Substitutions in a minibinder against a Brachybacterium thermonuclease family protein

The target was a thermonuclease family protein from Brachybacterium, possibly a single domain of it.

Target sequence: MSTAEGYAIAYVIDGDTIDVTTPSGETQRVRLLGINTPPEVSHNDEPAQCGGEEATEQLRALLPEGTSVHLQSDTAADDEDRYGRLLRYVELETGADVGHELISAGYAHAWVPASVPDPDRLDAYQDATDEAEAANAGSWATCPSLGESR

Starting binder sequence: QLNKIYYLEYEIARKFYKFLAKKNPDDEKIQNKVNELDNIEEEKYSGAYKFYDYALDQYAELSEEDREEFLKELDEEALEYFKEFLRPFYKGR

The predicted pose of the binder on its target:
């Protein structure tokens, strides 16, 4: 029996990180599994990278506050990262994979931390990344890169 | 509530950069970030998540002594919030 419980979007933090309201009404932070987006912000003299604000804007367009989503774990990945964020795929009620949508639109790329086993969707995400780059989709048309892959 | 969460993340980030400034008093880049955080308006505290993420990453790179020293800079509420996100870094807590 599938238990992909419904959550509601509380706030999109950036292009790969969101806060959701759980079914019990608590707030939980989610890091989108298998993708990365350019940093939107500078720190330690590392500037915001090309495409970061656009990735955030695109994710907010997909996930307006209050949108119902399903969070899917992946047994090939940890349940939480070292910061306590849930590592999840995020799916719309339509079944659309939000991370895949961002990649296909050219605002994210397939990614995992070094020395971490590949989550199940990574190969499909890499294929989508390659296709978006070849098509100059989204930020690939205006940015030299969207960040380093694995 | 979300406003409390964003305020706590902002406050922790601000305190972390001030801690780094104490440890690196000649680093103008760190001092510039301290000034930037000191001037963030309340309505923009959600934008401080970038500095909070940096604090989480850099806290993991600190020595155990420096980590304990930094935690003393946080008030009780900020400390409880920060600990919930850093469970793997606390031994026996």
């Amino acid at each position: 029996m599938s238990t992909a419980e419904g959550y509601a979007i509380a706030y999109v933090i950036d292009g790969d990180t969101i806060d959701v309201t759980t079914p019990s009404g608590e707030t939980q932070r989610v890091r989108l599994l298998g993708i990365n987006t350019p940093p939107e912000v500078s720190h330690n003299d590392e500037p915001a990278q090309c495409g970061g604000e656009e990735a955030t804007e695109q994710l907010r367009a997909l996930l307006p506050e209050g949108t119902s989503v399903h969070l899917q774990s992946d047994t090939a990945a940890d349940d939480e990262d070292r910061y306590g964020r849930l590592l999840r795929y995020v799916e719309l009620e339509t079944g659309a994979d939000v991370g895949h949508e961002l990649i296909s639109a050219g605002y994210a790329h397939a990614w995992v931390p070094a020395s971490v086993p590949d989550p199940d969707r990574l190969d499909a995400y890499q294929d989508a990344t390659d296709e978006a780059e070849a098509a100059n989709a989204g930020s690939w048309a205006t940015c030299p890169s969207l960040g380093e892959s694995r | 509530q979300l406003n409390k969460i964003y305020y706590l993340e902002y406050e922790i980030a601000r305190k972390f950069y001030k801690f780094l400034a104490k440890k690196n008093p000649d680093d103008e880049k760190i001092q510039n970030k301290v000034n930037e955080l000191d001037n963030i308006e309340e309505e923009k505290y959600s934008g401080a998540y970038k500095f909070y993420d940096y604090a989480l990453d850099q806290y993991a790179e600190l020595s155990e002594e420096d980590r304990e020293e930094f935690l003393k800079e946080l008030d009780e509420e900020a400390l409880e919030y920060f600990k919930e996100f850093l469970r793997p870094f606390y031994k026996g807590r």

All structures and binding effects here were predicted from computer models, and none was measured.

1. With S46→D and L56→M in the binder, predicted binding worsened. Both positions lay in helix 3. Neither the starting design nor the mutant could be placed reliably on the target, so no contact could account for the drop. The starting design remained the parent, the best design so far and the base for the next mutant.

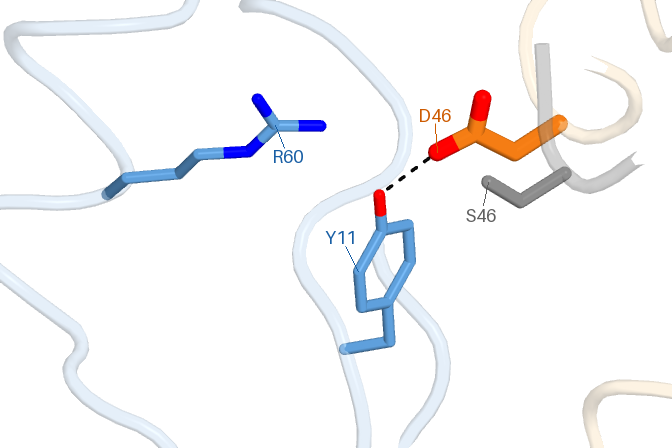
Binder S46→D near target Y11 and R60, with the old side chain in gray, the new one in orange and target residues in blue. Only one of the repeated predictions is pictured each time, with dashes for its possible hydrogen bonds; the discussion ignores those that don't recur across predictions.

2. Relative to the parent, Y17→Q and K29→Y made a poorer predicted binder. The pair removed an aromatic ring from helix 1 and put one in place of a positive charge in helix 2. The binding mode was still uncertain, which left the result unexplained. Neither substitution was kept.

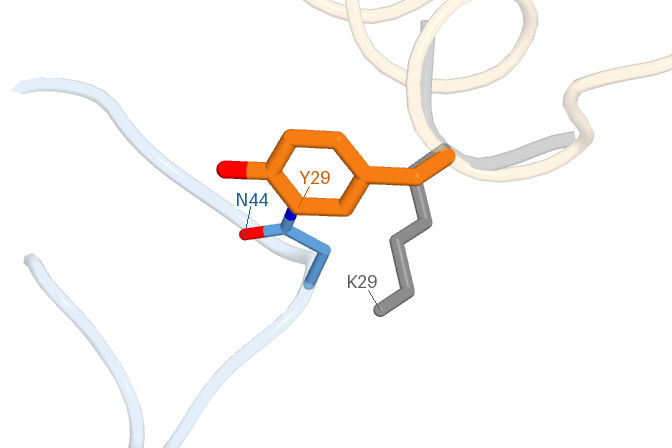
Binder K29→Y near target N44, with the old binder laid onto the new pose.

3. The G92→N mutant was predicted to bind less strongly than the parent. This put a polar side chain on a flexible loop residue next to the binder's C-terminus. With no trustworthy placement before or after, there were no contacts to interpret. G92 stayed.

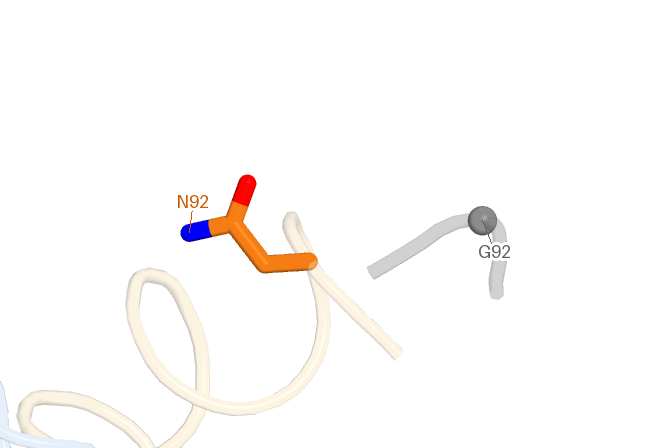
Binder G92→N, with the old binder laid onto the new pose and no target residue close enough to draw.

4. With D53→Y in binder helix 3, predicted binding improved greatly. The parent had lacked a well-defined binding mode, but the mutant settled into one, with Y53 hydrogen bonded to target R29 and packed against target Y83 and R85. A tyrosine ring can lie against both an aromatic neighbor and the flat end of an arginine while its hydroxyl accepts a hydrogen bond. That combination probably anchored the helix in a way the short aspartate could not. This mutant became the parent.

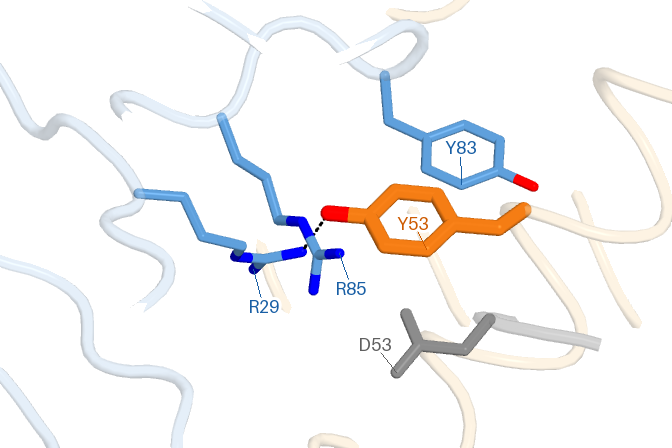
Binder D53→Y with target R29, Y83 and R85.

5. Relative to the new parent, Y49→S and K50→N in helix 3 gave a poorer predicted binder. Y49 had packed against target I13 and T17 and hydrogen bonded to target D14, whereas S49 only grazed target I13 and R29. K50 had been marginally in contact with target D14 and P39, and N50 now hydrogen bonded to D14. The binder shifted, adding a hydrogen bond from its K33 to target S42 and packing between its Y54 and target H43. Losing the large ring plausibly outweighed these gains, although the two substitutions were not separated. Both were dropped.

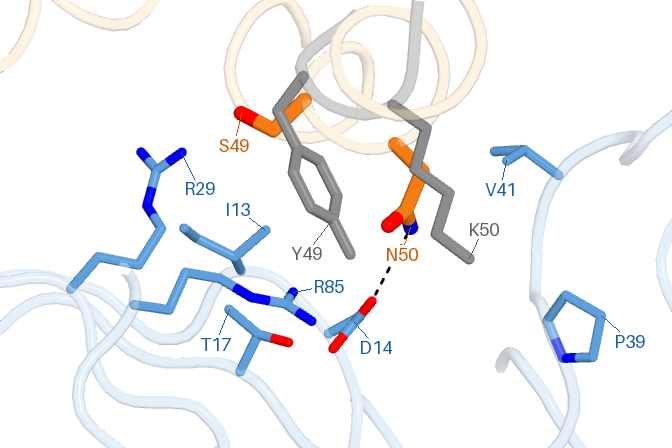
Binder Y49→S and K50→N with target I13, D14, T17, R29, P39, V41 and R85.

6. The I5→R mutant was expected to bind less strongly than the parent. In helix 1, I5 had rested against target T27, while the arginine brought a positive charge close to target R29. Repulsion and the loss of a snug nonpolar contact were the likely costs. Binder Y54 again picked up packing with target H43, which did not make up the difference. I5 was retained.

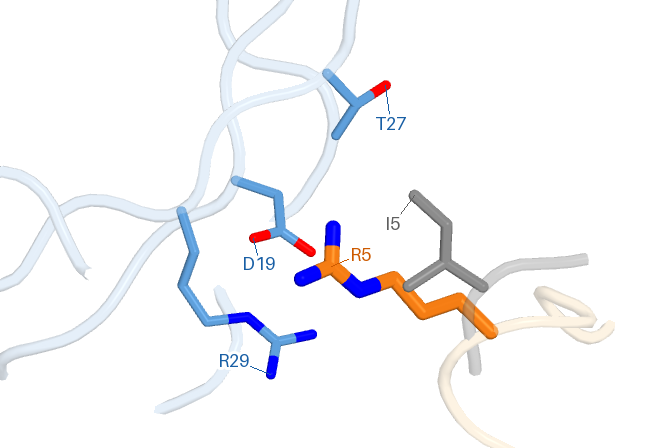
Binder I5→R with target D19, T27 and R29.

7. With I5→L and F89→H, predicted binding worsened. L5 lost the contact with target T27 and only brushed target R29. In helix 5, F89 had packed against target Y83, but H89 lay against target R82. The binder moved as well: its L56 gained packing on target Y83 as its D57 lost it, its R87 packed against target R82, and its P88 backbone hydrogen bonded to that arginine. Both replacements tried at position 5 had given up T27, suggesting that isoleucine's shape mattered, but F89→H could also have caused this decline. The parent was unchanged.

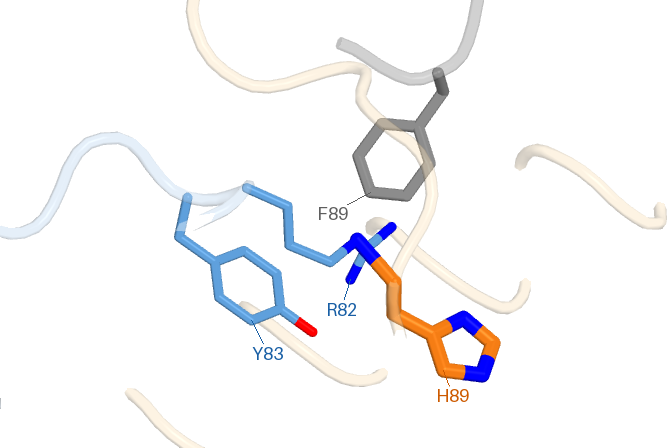
Binder F89→H with target R82 and Y83, the old binder laid onto the new pose.

8. Compared with the parent, S46→R and F51→Y in helix 3 made a poorer predicted binder. S46 had both packed against and hydrogen bonded to target Y11, and R46 kept only the packing. F51 had scarcely reached target N44, while the added hydroxyl of Y51 bonded to the backbone of target S42. Binder Y54 also gained packing on target H43. With one hydrogen bond traded for another, the contacts offered no clear explanation. Neither substitution was carried forward.

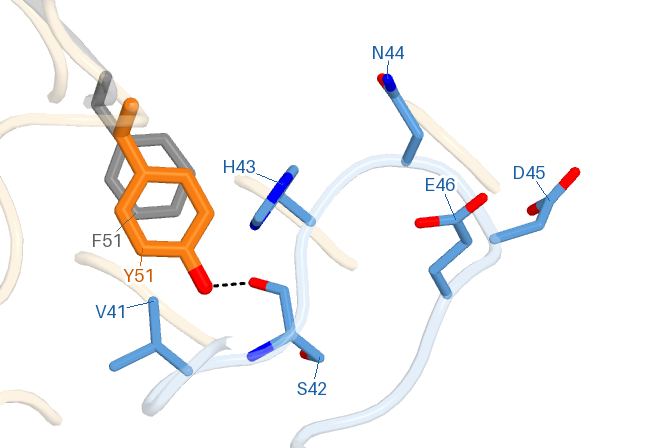
Binder F51→Y beside the target stretch from V41 to E46.

9. The mutant with S46→P and F51→S was predicted to bind far more strongly than the parent. P46 packed against target Y11 without serine's hydrogen bond, so that bond was evidently dispensable. S51 made no lasting contact with the target. Proline's ring often sits well against an aromatic face and can stiffen the start of a helix, and the smaller residue at 51 may have eased the approach to the target loop around N44. These were inferences, and neither substitution could be credited alone. Both went into the new parent.

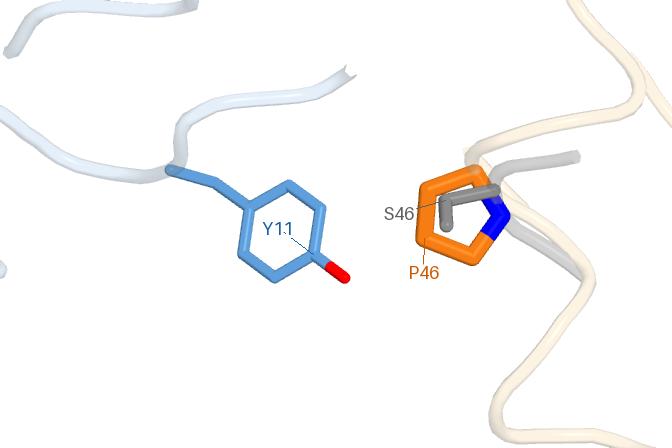
Binder S46→P with target Y11.

10. With Y53→I, predicted binding worsened sharply. I53 still packed against target Y83, but lost the hydrogen bond to target R29 and the packing on target R85. Other binder residues adjusted: Y6 gained packing on target I13 and lost it on D19, while Y49 gave up its hydrogen bond and packing with target D14 and leaned on target R29. Since both aspartate and isoleucine had fared much worse here, the site appeared to need tyrosine's reach, flat ring and polar tip together. Y53 was kept.

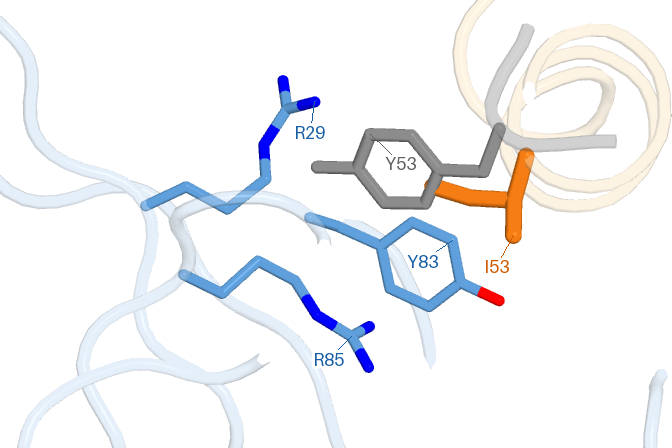
Binder Y53→I with target R29, Y83 and R85.

11. Relative to the parent, E9→A in helix 1 made a far poorer predicted binder. E9 had formed a salt bridge with target R29, the same arginine that binder Y53 engaged. Alanine had neither the charge nor the length to do so, and the mutant could no longer be placed dependably on the target. The salt bridge therefore seemed to help fix the whole binder in position. E9 stayed.

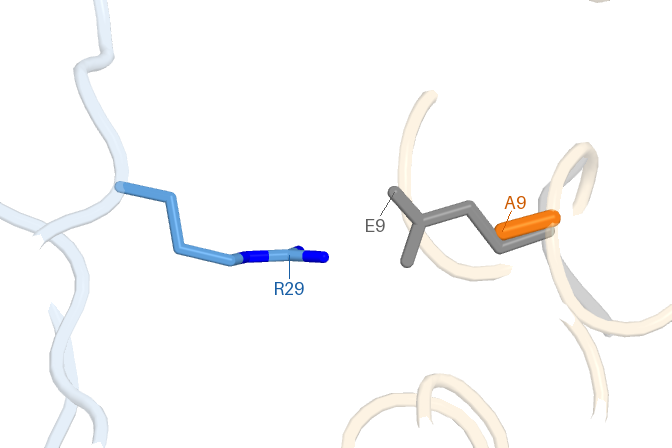
Binder E9→A with target R29, the mutant laid onto the parent's pose.

12. The D57→R mutant was expected to bind much less strongly than the parent. From helix 3, D57 had formed a salt bridge with target R82 and had both hydrogen bonded to and packed against target Y83. After the charge reversal, the binding mode became uncertain. A long, positive side chain facing R82 would probably turn attraction into repulsion and disturb the fit against Y83. The substitution was discarded.

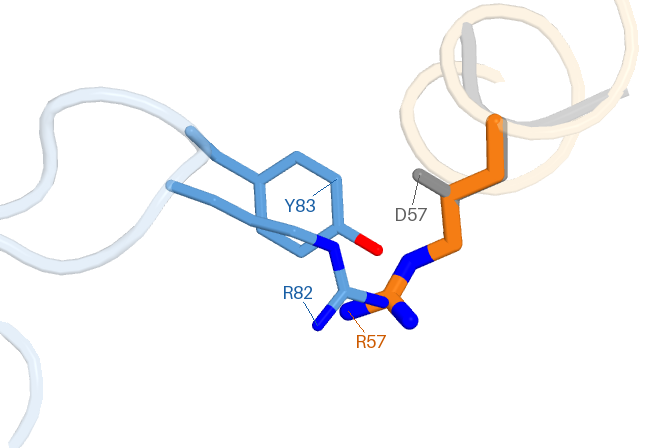
Binder D57→R with target R82 and Y83, the mutant laid onto the parent's pose.

13. With G47→L in helix 3, predicted binding improved. Glycine had made no consistent contact with the target, whereas leucine packed against target I13, E40 and V41. Binder K44 also gained a salt bridge with target E40. Leucine appeared to fill an unused, largely nonpolar space between a target strand and the neighboring loop, and it generally favors a helix more than glycine does. This mutant became the parent.

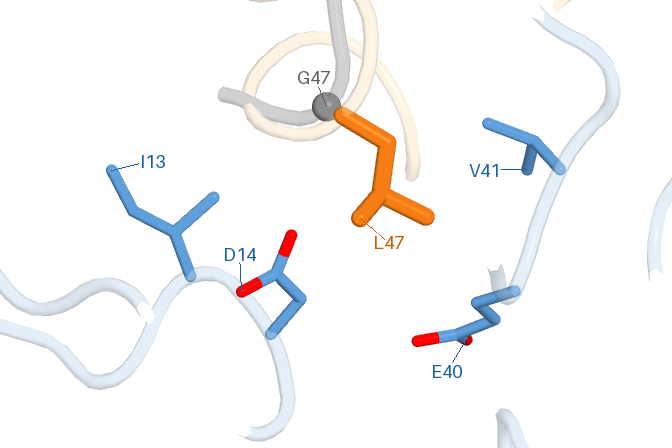
Binder G47→L with target I13, D14, E40 and V41.

14. Relative to this parent, G92→N gave a roughly equivalent predicted binder. Neither glycine nor asparagine held a contact with the target from this terminal loop. The same substitution had been unfavorable in mutant 3, when the binding mode was undefined, so its effect seemed to depend on the background. G92 was left in place.

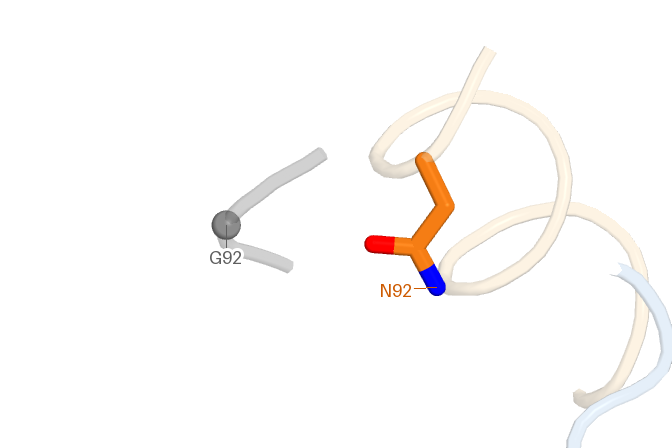
Binder G92→N, with the old binder laid onto the new pose and no target residue near enough to show.

15. The mutant with K29→H and L47→V was predicted to bind less strongly than the parent. In helix 2, K29 had only skimmed target D45, and H29 had no persistent contact. V47 still packed against target V41 but no longer reached target I13 or E40. The shorter side chain was the likelier cause, consistent with leucine's advantage over glycine, although losing a positive charge near D45 may have contributed. Neither substitution was kept.

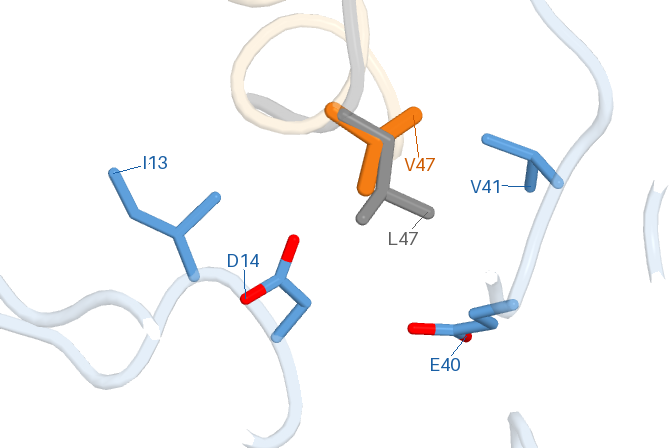
Binder L47→V with target I13, D14, E40 and V41.

16. With K33→T in helix 2, predicted binding held about steady. K33 had lightly touched target S42 and H43, and T33 was similarly tenuous against target N44 and D45. Exchanging one glancing contact for another along this loop apparently mattered little. The parent was retained.

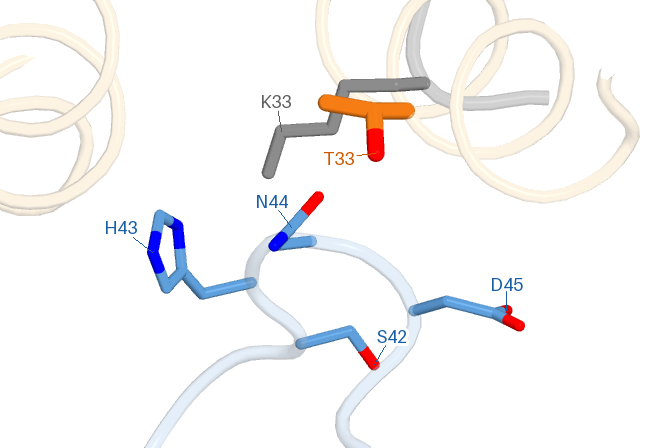
Binder K33→T with target S42, H43, N44 and D45.

The best design overall was mutant 13, which carried S46→P, G47→L, F51→S and D53→Y. It was predicted to bind far better than the starting design, and its interface was modelled with confidence.

Final binder sequence: QLNKIYYLEYEIARKFYKFLAKKNPDDEKIQNKVNELDNIEEEKYPLAYKSYYYALDQYAELSEEDREEFLKELDEEALEYFKEFLRPFYKGR

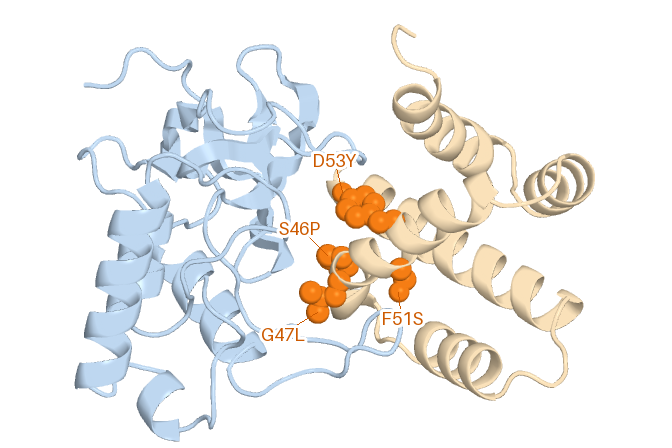
The whole final complex, with the target in pale blue, the binder in pale orange and side chains that differ from the start as orange spheres.

The predictions favored a binder that used helices 1 and 3 to engage the target's arginine-rich patch. The clearest preferences were a tyrosine at binder position 53 to span target R29, Y83 and R85, a glutamate at 9 to pair with target R29, and an aspartate at 57 to meet target R82 and Y83.

Beside that patch, the predictions favored well-fitted packing. Binder L47 had the length to bridge target I13, E40 and V41. With less certainty, because it was only replaced as part of a pair, binder Y49 suited target I13, D14 and T17, offering both a ring and a hydroxyl. Isoleucine at binder position 5 suited target T27, and P46, against target Y11, was favored together with a small serine at 51.

Other contacts completed the final interface but were never probed by substitution. Binder L2 packed on target A10, and binder Y6 lay against target Y11, I13 and D19, hydrogen bonding to D19. Along the target loop, binder K44 paired with E40, binder E36 hydrogen bonded to S42, and binder K50 and Y54 packed on H43 and N44, respectively. Binder positions 33 and 92 tolerated the one replacement each received in the final background.

The predictions argued against placing positive charge near target R29 or R82, removing the binder's acidic partners for those arginines, or shrinking the side chains at binder positions 47, 49 and 53. New contacts at the edge of the interface did not compensate when these central ones were lost.